# Side-chain swaps in a minibinder against mycobacterial single-stranded DNA-binding protein

Target, single-stranded DNA-binding protein from Mycobacteriaceae: MFETPITVVGNIVTNPFRQRVGDQEVIRFRMASNSRRRTPDGGWEPGNSLFVSVSCWGKLVTGVGASLGKGDAVIVVGQVYTSEYDDREGVRRSSVEVRATAVGPDLNRCVARIETLRQTGAPGAADAPEAAETDADADTDVPSDELGDTADPEALPLSA

Starting binder, 63 residues: HRRAEAERLFEDQYGGLTPDQIQAFAHADVKDDGSEDAEEYLRALDDGDFDRALYYFARVFLQ

In silico complex, binder last:
């Protein structure tokens, strides 16, 4: 089965809402990605819009629930699909859904302070991925060869 | 209080969306719920009966 990856950059437009589904929890929110385009006289007008429903499972529930709210500028990475139904008049309706694998603030549009989740005091790798949960297929091991020299530092502009 | 809380949560989840967006997202939100409360919620939205929709919304989401 193909899963379609997507990255959506935009704003949360509804407050994240926690919902219990079976033995699990999910946080859902809606977000909008609105483009702008330049008018011929140098002004700006609205461009295209994308409205999606974002679902956050597992470890994302804690982070999103504690960190994000309506209005926040965010970047969402995940898998996109269409939910469809027929309404009472027989008309096919649809919505775009994203199952998030990562959600973060868009630091081009805000400031954020990162709080790590280590207040439990648990030593060792207690938060290692739970054995082969479905989220494991989205866990990309960073290639270890990137640790040494991911780019020629002399060939790139010096960072401040 | 339960109705007021349901209204706040509904506004949290759907505030600012068009009726068509609300209906589509509500269907997606409860697609795998399977309960009669979820079905009645969707029916109330489709009928445009907001009071009934809030009643069943509370039963589905305010547990």
């Amino acid at each position: 089965m193909f899963e379609t990856p997507i990255t959506v950059v935009g704003n949360i437009v509804t407050n994240p809402f926690r919902q219990r589904v079976g033995d699990q929890e999910v946080i859902r929110f809606r977000m909008a990605s609105n483009s702008r385009r330049r008018t011929p006289d140098g002004g700006w007008e609205p461009g295209n819009s994308l409205f999606v429903s974002v679902s956050c499972w597992g470890k994302l529930v804690t982070g999103v629930g504690a960190s994000l709210g309506k209005g926040d500028a965010v970047i969402v990475v995940g898998q996109v699909y269409t939910s469809e139904y027929d309404d009472r008049e027989g008309v096919r309706r649809s919505s775009v859904e994203v199952r998030a694998t990562a959600v973060g603030p868009d630091l081009n549009r805000c400031v954020a302070r990162i709080e790590t989740l280590r207040q439990t005091g648990a030593p060792g790798a207690a938060d290692a991925p739970e054995a082969a949960e479905t989220d494991a297929d989205a866990d990309t091991d960073v290639p270890s060869d990137e640790l040494g020299d991911t780019a020629d530092p002399e060939a790139l502009p010096l960072s401040a | 209080h339960r109705r007021a809380e349901a209204e706040r949560l509904f506004e949290d989840q759907y505030g600012g969306l068009t009726p068509d967006q609300i209906q589509a997202f509500a269907h997606a939100d409860v697609k795998d719920d399977g309960s009669e409360d979820a079905e009645e919620y969707l029916r109330a939205l489709d009928d445009g009966d907001f009071d009934r929709a809030l009643y069943y919304f509370a039963r589905v989401f305010l547990q």

The site spans target strands and neighboring loops, mixing aromatic side chains (Phe17, Phe51, Tyr85) with arginines (Arg28, Arg30, Arg88). The binder initially meets it mainly through helices 1 and 2. All structures and binding outcomes here come from computational prediction, not measurement.

## p.Gln21Ile/p.Phe61Tyr

This variant is probably a far worse binder than the start. Binder Gln21, in helix 2, grazes target Phe51, while binder Phe61, in helix 4, rests against target Phe17 and Gln19. The variant has no reliable pose, so any cost of the branched isoleucine or added hydroxyl is conjecture.

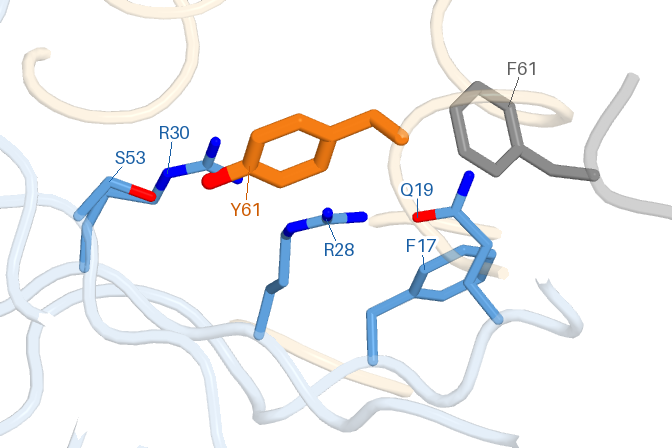
The p.Phe61Tyr swap overlaid on the earlier pose near target Phe17 and Gln19, with old side chains gray, new ones orange and target residues blue. Only one of the repeated predictions is pictured each time, with dashes for its possible hydrogen bonds; the discussion ignores those that don't recur across predictions.

## p.Gln13Lys/p.Gly15Trp/p.Ala24Phe

These swaps are predicted to make the design bind far worse. Binder Gln13, in helix 1, lies against target Phe17, while binder Gly15 (loop) and Ala24 (helix 2) only brush the surface. No dependable pose emerges. Two large rings may crowd the interface, and lysine may be repelled by target Arg30.

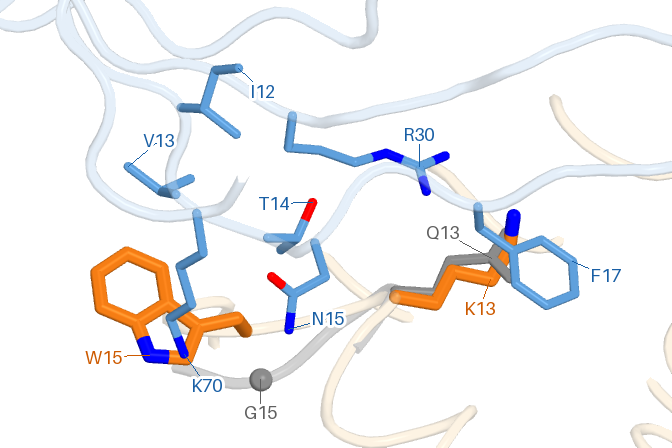
The p.Gln13Lys/p.Gly15Trp swaps overlaid on the earlier pose near target Thr14, Phe17 and Arg30.

## p.Tyr14Trp/p.Gln21Met/p.Arg43Lys

This variant looks like a step backward in predicted binding. Binder Tyr14, in helix 1, skims target Thr14 and Arg30, binder Gln21 skims target Phe51, and binder Arg43, in helix 3, has no stable contact. These marginal contacts do not explain the decline, and the new pose is uncertain.

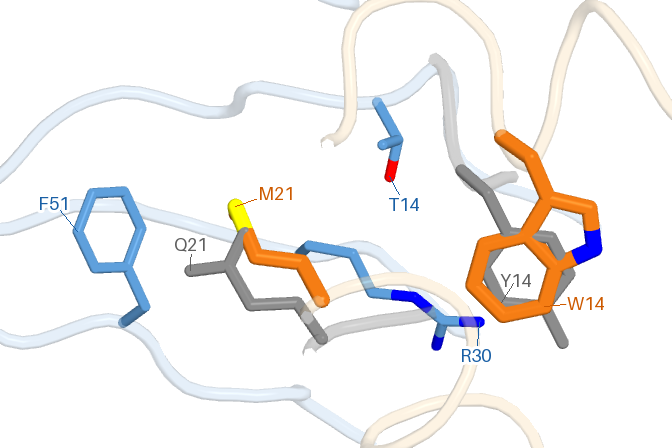
The p.Tyr14Trp/p.Gln21Met swaps with target Thr14, Arg30 and Phe51.

## p.Gln23Glu/p.Ala24Gly/p.Arg43Val

Once these swaps are in the sequence, expected affinity is lower. Binder Gln23 and Ala24, both in helix 2, lightly touch target Tyr85. The variant cannot be placed with confidence. Glycine and valine favor helices less than the residues they replace, so the binder's fold may suffer.

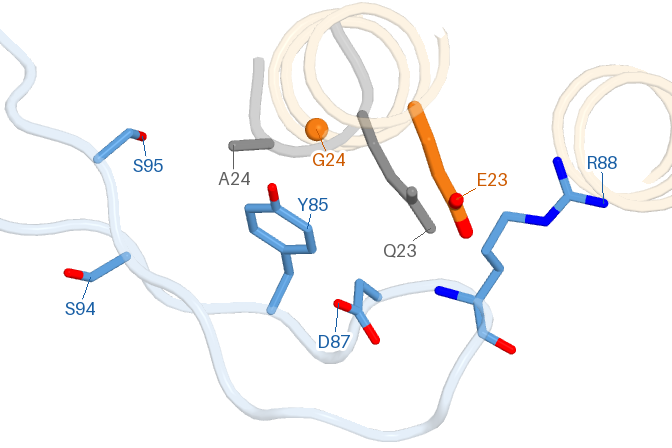
The p.Ala24Gly/p.Gln23Glu swaps with target Tyr85, Ser94 and Ser95.

## p.Gln13Met/p.Asp46Ala

This variant is probably a better binder and becomes the best design so far. Binder Met13 keeps glutamine's packing against target Phe17 and adds a backbone hydrogen bond to target Arg30. A flexible, nonpolar side chain plausibly suits the aromatic ring. In helix 3, binder Ala46 gives up aspartate's contact with target Arg88.

Elsewhere, binder Lys31 gains a salt bridge to target Glu97, binder Asp20 loses one to target Arg93, and binder Phe61 leaves target Phe17. Both swaps carry forward, although their contributions cannot be separated.

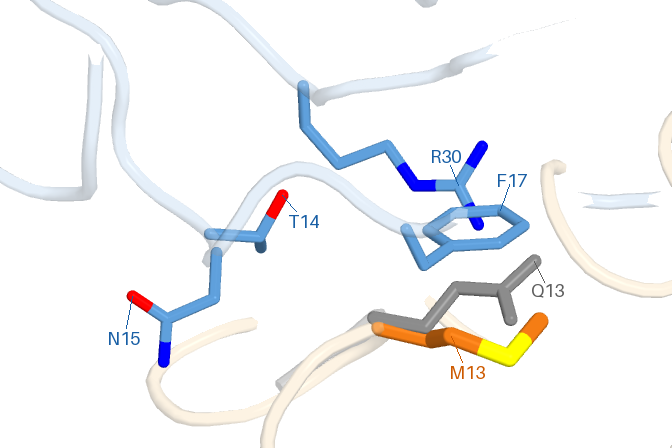
The p.Gln13Met swap with target Phe17 and Arg30.

## p.Asp12Glu/p.Met13Tyr/p.Gln23Arg

These swaps make predicted binding far worse than in the best design so far. Binder Asp12, in helix 1, packs against target Asn15 and hydrogen-bonds to it, including backbone to backbone. No trustworthy pose remains. The longer glutamate may upset that geometry, tyrosine may be too bulky beside target Phe17, and arginine adds positive charge near an arginine-rich site.

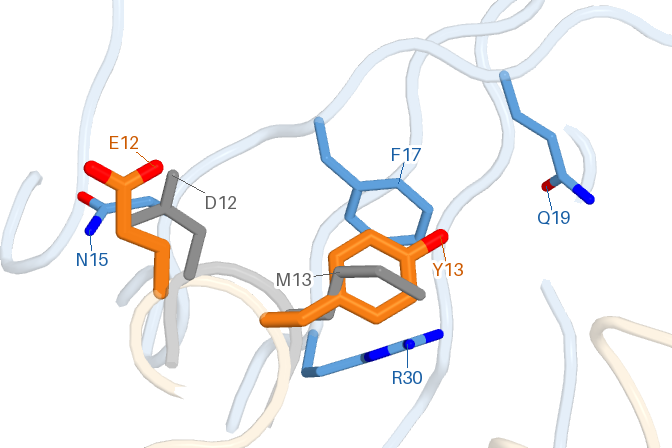
The p.Met13Tyr/p.Asp12Glu swaps overlaid on the earlier pose near target Asn15 and Phe17.

## p.Phe25His/p.Asp29Gln

This variant looks like a large setback in the prediction. In helix 2, binder Phe25 covers target Arg30, Phe51, Val52, Ser53 and Ser95. Binder Asp29 forms a salt bridge to target Arg30 and a backbone hydrogen bond to target Gln19. The new pose is unresolved, but histidine offers less nonpolar surface and glutamine lacks the charge for a salt bridge.

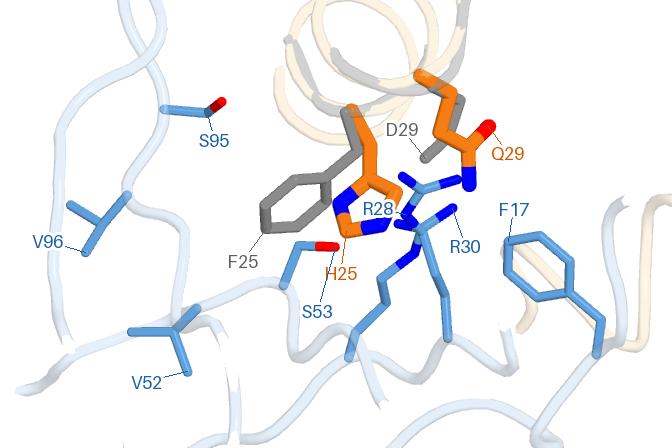
The p.Phe25His/p.Asp29Gln swaps overlaid on the earlier pose near target Arg28, Arg30 and Ser53.

## p.Gly15Leu/p.Phe25Met/p.His27Gln

With these swaps in place, affinity is expected to be far lower. They remove two rings from helix 2: the broadly packed Phe25, and His27, which leans on target Tyr85. No convincing pose is found. Flexible chains may replace flat rings poorly, and the binder's loop may depend on the backbone freedom of Gly15.

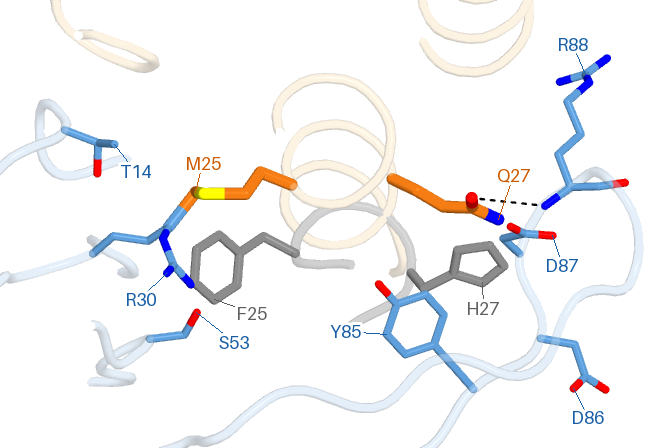
The p.Phe25Met/p.His27Gln swaps with target Arg30, Ser53 and Tyr85.

## p.His27Gln/p.Ala28Gln/p.Phe61His

This variant is probably a far weaker binder. Beforehand, binder His27 contacts target Tyr85, binder Ala28 in helix 2 contacts target Glu97, and binder Phe61 contacts target Gln19. Afterward, the pose is uncertain. All three replacements are polar and may pack less well, but none is isolated.

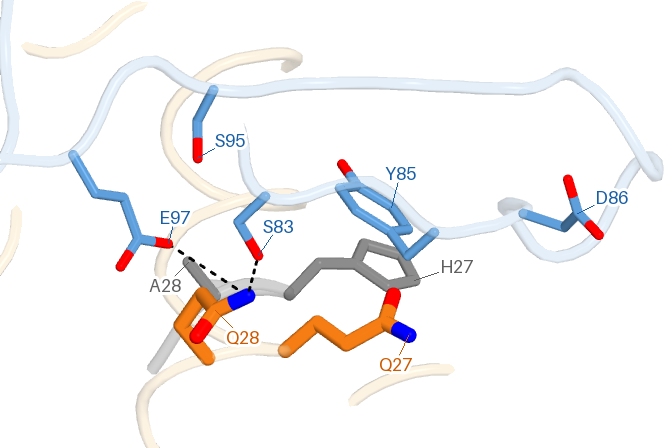
The p.Ala28Gln/p.His27Gln swaps with target Ser83, Tyr85 and Glu97.

## p.Met13Arg/p.Gln21Met

This pair is predicted to make the design bind far worse. In the best design so far, binder Met13 sits against target Phe17 and binder Gln21 against target Phe51. The variant lacks a reliable pose. Like lysine earlier, arginine at position 13 may be repelled by target Arg30, although p.Gln21Met could also be responsible.

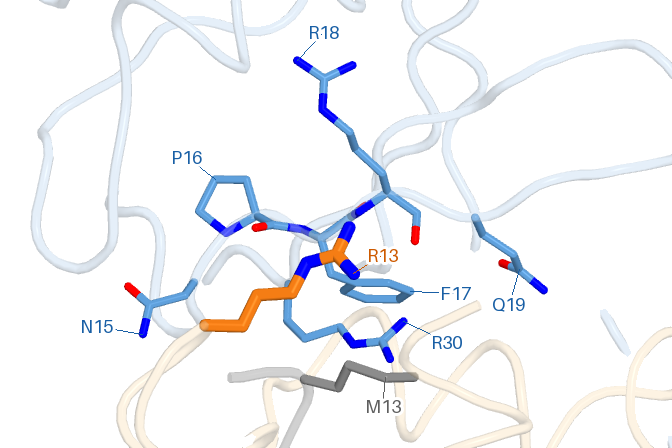
The p.Met13Arg swap overlaid on the earlier pose near target Phe17 and Arg30.

## p.Gln23Met/p.Ala28Ile

This variant looks like an improvement in predicted binding and becomes the best design so far. Binder Met23 packs against target Tyr85, which glutamine only grazed. Binder Ile28 reaches target Arg28 and Ser83 as well as Glu97, alanine's sole partner. Added nonpolar surface on helix 2 plausibly fills space along the target's strands.

Binder Asp29 also gains contact with target Phe17. Three contacts disappear: the hydrogen bonds from binder Met13 to target Arg30 and binder Lys31 to target Ser83, and the packing of binder Phe25 against target Ser95. Both swaps carry forward.

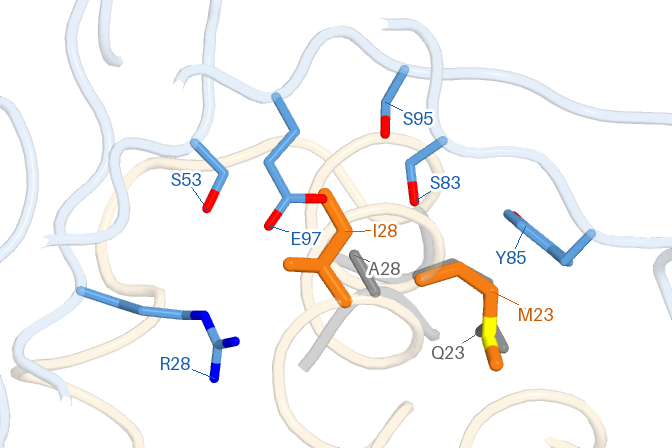
The p.Ala28Ile/p.Gln23Met swaps with target Arg28, Ser83, Tyr85 and Glu97.

## p.Leu17Val/p.Phe25His/p.Asp47Gly

Once these swaps are introduced, modelled affinity is far lower. Binder Leu17, in a loop, rests on target Thr14, and binder Asp47, in helix 3, brushes target Arg88. No firm pose results. Histidine again replaces the binder's well-packed Phe25, but the shorter valine or loss of the acidic side chain may also matter.

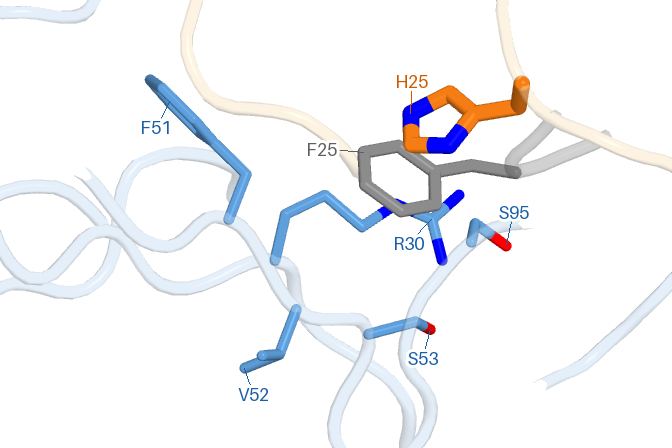
The p.Phe25His swap overlaid on the earlier pose near target Arg30, Phe51 and Ser53.

## p.Gly16Ser/p.Thr18His/p.Phe61Tyr

This variant is probably a far poorer binder. The binder's loop residues Gly16 and Thr18 make no lasting target contact, and its Phe61 lies against target Gln19. The pose becomes uncertain, and the contacts offer little explanation. Tyrosine at position 61 accompanies a second large decline, again alongside other swaps.

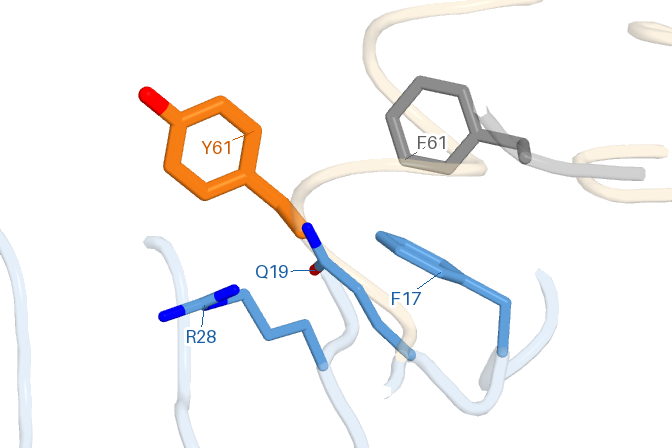
The p.Phe61Tyr swap overlaid on the earlier pose near target Phe17, Gln19 and Arg28.

## p.Phe25Tyr/p.Glu39Arg/p.Arg43Asp

These swaps are predicted to make the design bind better, and all three enter the best design so far. Binder Tyr25 retains packing against target Arg30 and Ser53 but loses it against Phe51 and Val52. Position 39, in helix 3, makes no steady contact before or after.

Binder Arg43 had come to lie against target Arg88, pairing like charges, whereas Asp43 only grazes it. Relief of that repulsion may explain the gain. This would fit the earlier lysine and valine variants, neither of which supplied a negative charge, but no variant isolates it.

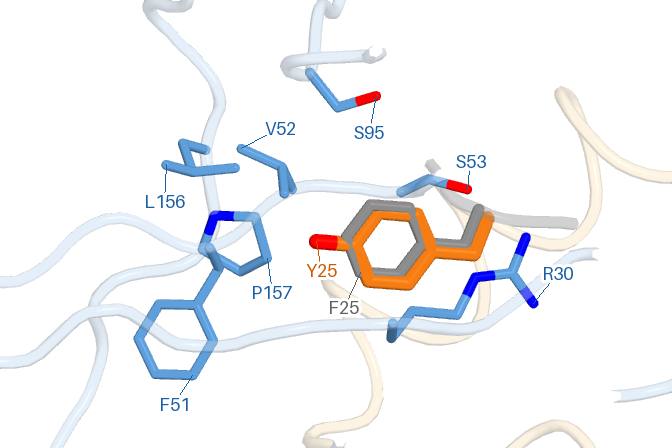
The p.Phe25Tyr swap with target Arg30, Phe51, Val52 and Ser53.

## p.Asp12Ser/p.Gln21Met

This variant looks like a large step backward in modelled binding. Binder Asp12 holds target Asn15 through packing and hydrogen bonds, while binder Gln21 skims target Phe51. No dependable pose survives. Serine may be too short for the aspartate's role, as glutamate may be too long, although p.Gln21Met appears in a third declining variant.

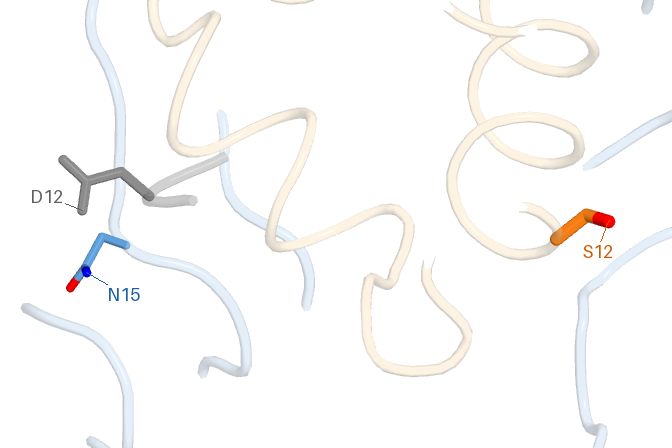
The p.Asp12Ser swap overlaid on the earlier pose beside target Asn15.

## p.His27Phe/p.Asp29Trp

With this pair in the sequence, predicted affinity is far lower. Binder His27 lies against target Tyr85, and binder Asp29 engages target Phe17, Gln19 and Arg30. The new pose is unresolved. Tryptophan adds bulk and cannot form the salt bridge to Arg30, which may mask any effect of keeping a ring at position 27.

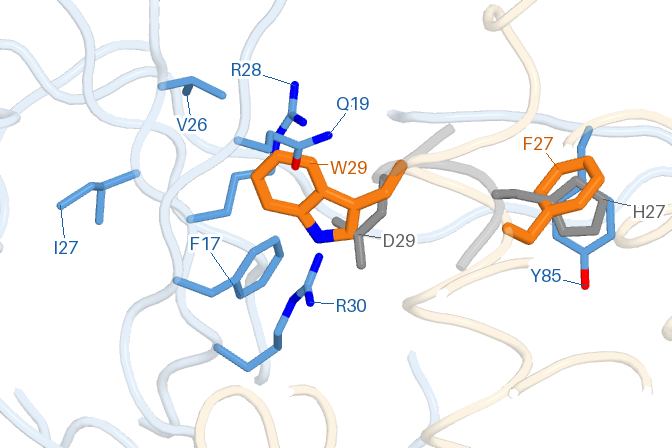
The p.Asp29Trp/p.His27Phe swaps overlaid on the earlier pose near target Phe17, Arg30 and Tyr85.

## The final design

The overall best combines p.Gln13Met/p.Asp46Ala, p.Gln23Met/p.Ala28Ile and p.Phe25Tyr/p.Glu39Arg/p.Arg43Asp. It is predicted to bind far better than the start, with a confidently modelled interface.

Final binder: HRRAEAERLFEDMYGGLTPDQIMAYAHIDVKDDGSEDAREYLDALADGDFDRALYYFARVFLQ

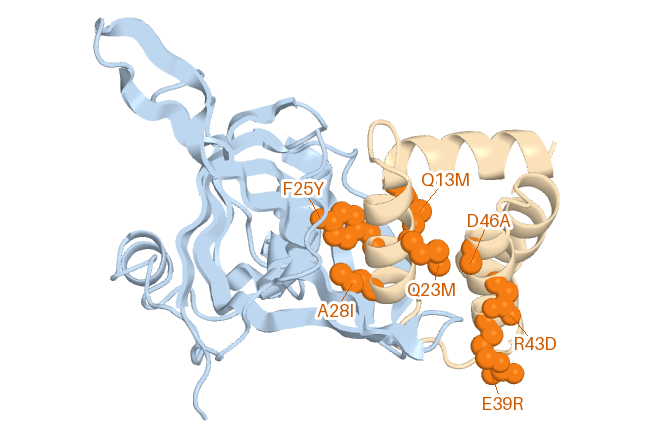
The final complex, with the target pale blue, the binder pale orange and side chains that differ from the start as orange spheres.

## What this target wants from a binder

The predictions favor nonpolar packing at binder Met13 (against target Phe17), Leu17 (Thr14), Met23 (Tyr85) and Ile28 (Arg28, Ser83 and Glu97). They also favor rings on helix 2: tyrosine or phenylalanine at position 25, over target Arg30 and Ser53, and histidine at 27, against target Tyr85.

Polar partners complete the modelled interface. Binder Asp12 hydrogen-bonds to target Asn15, and salt bridges join binder Asp29 to target Arg30, binder Lys31 to target Glu97, and binder Asp47 to target Arg88. Binder Ala46 now also packs against that arginine, and binder Asp32 against target Val21.

The predictions disfavor positive charge at binder position 13 or near target Arg88, bulk at 15 and 24, and histidine or methionine at 25. Every variant replacing binder Asp12, Gln21, His27, Asp29 or Phe61 also fares worse. Because each variant combines several swaps, these preferences remain inferences about any single position.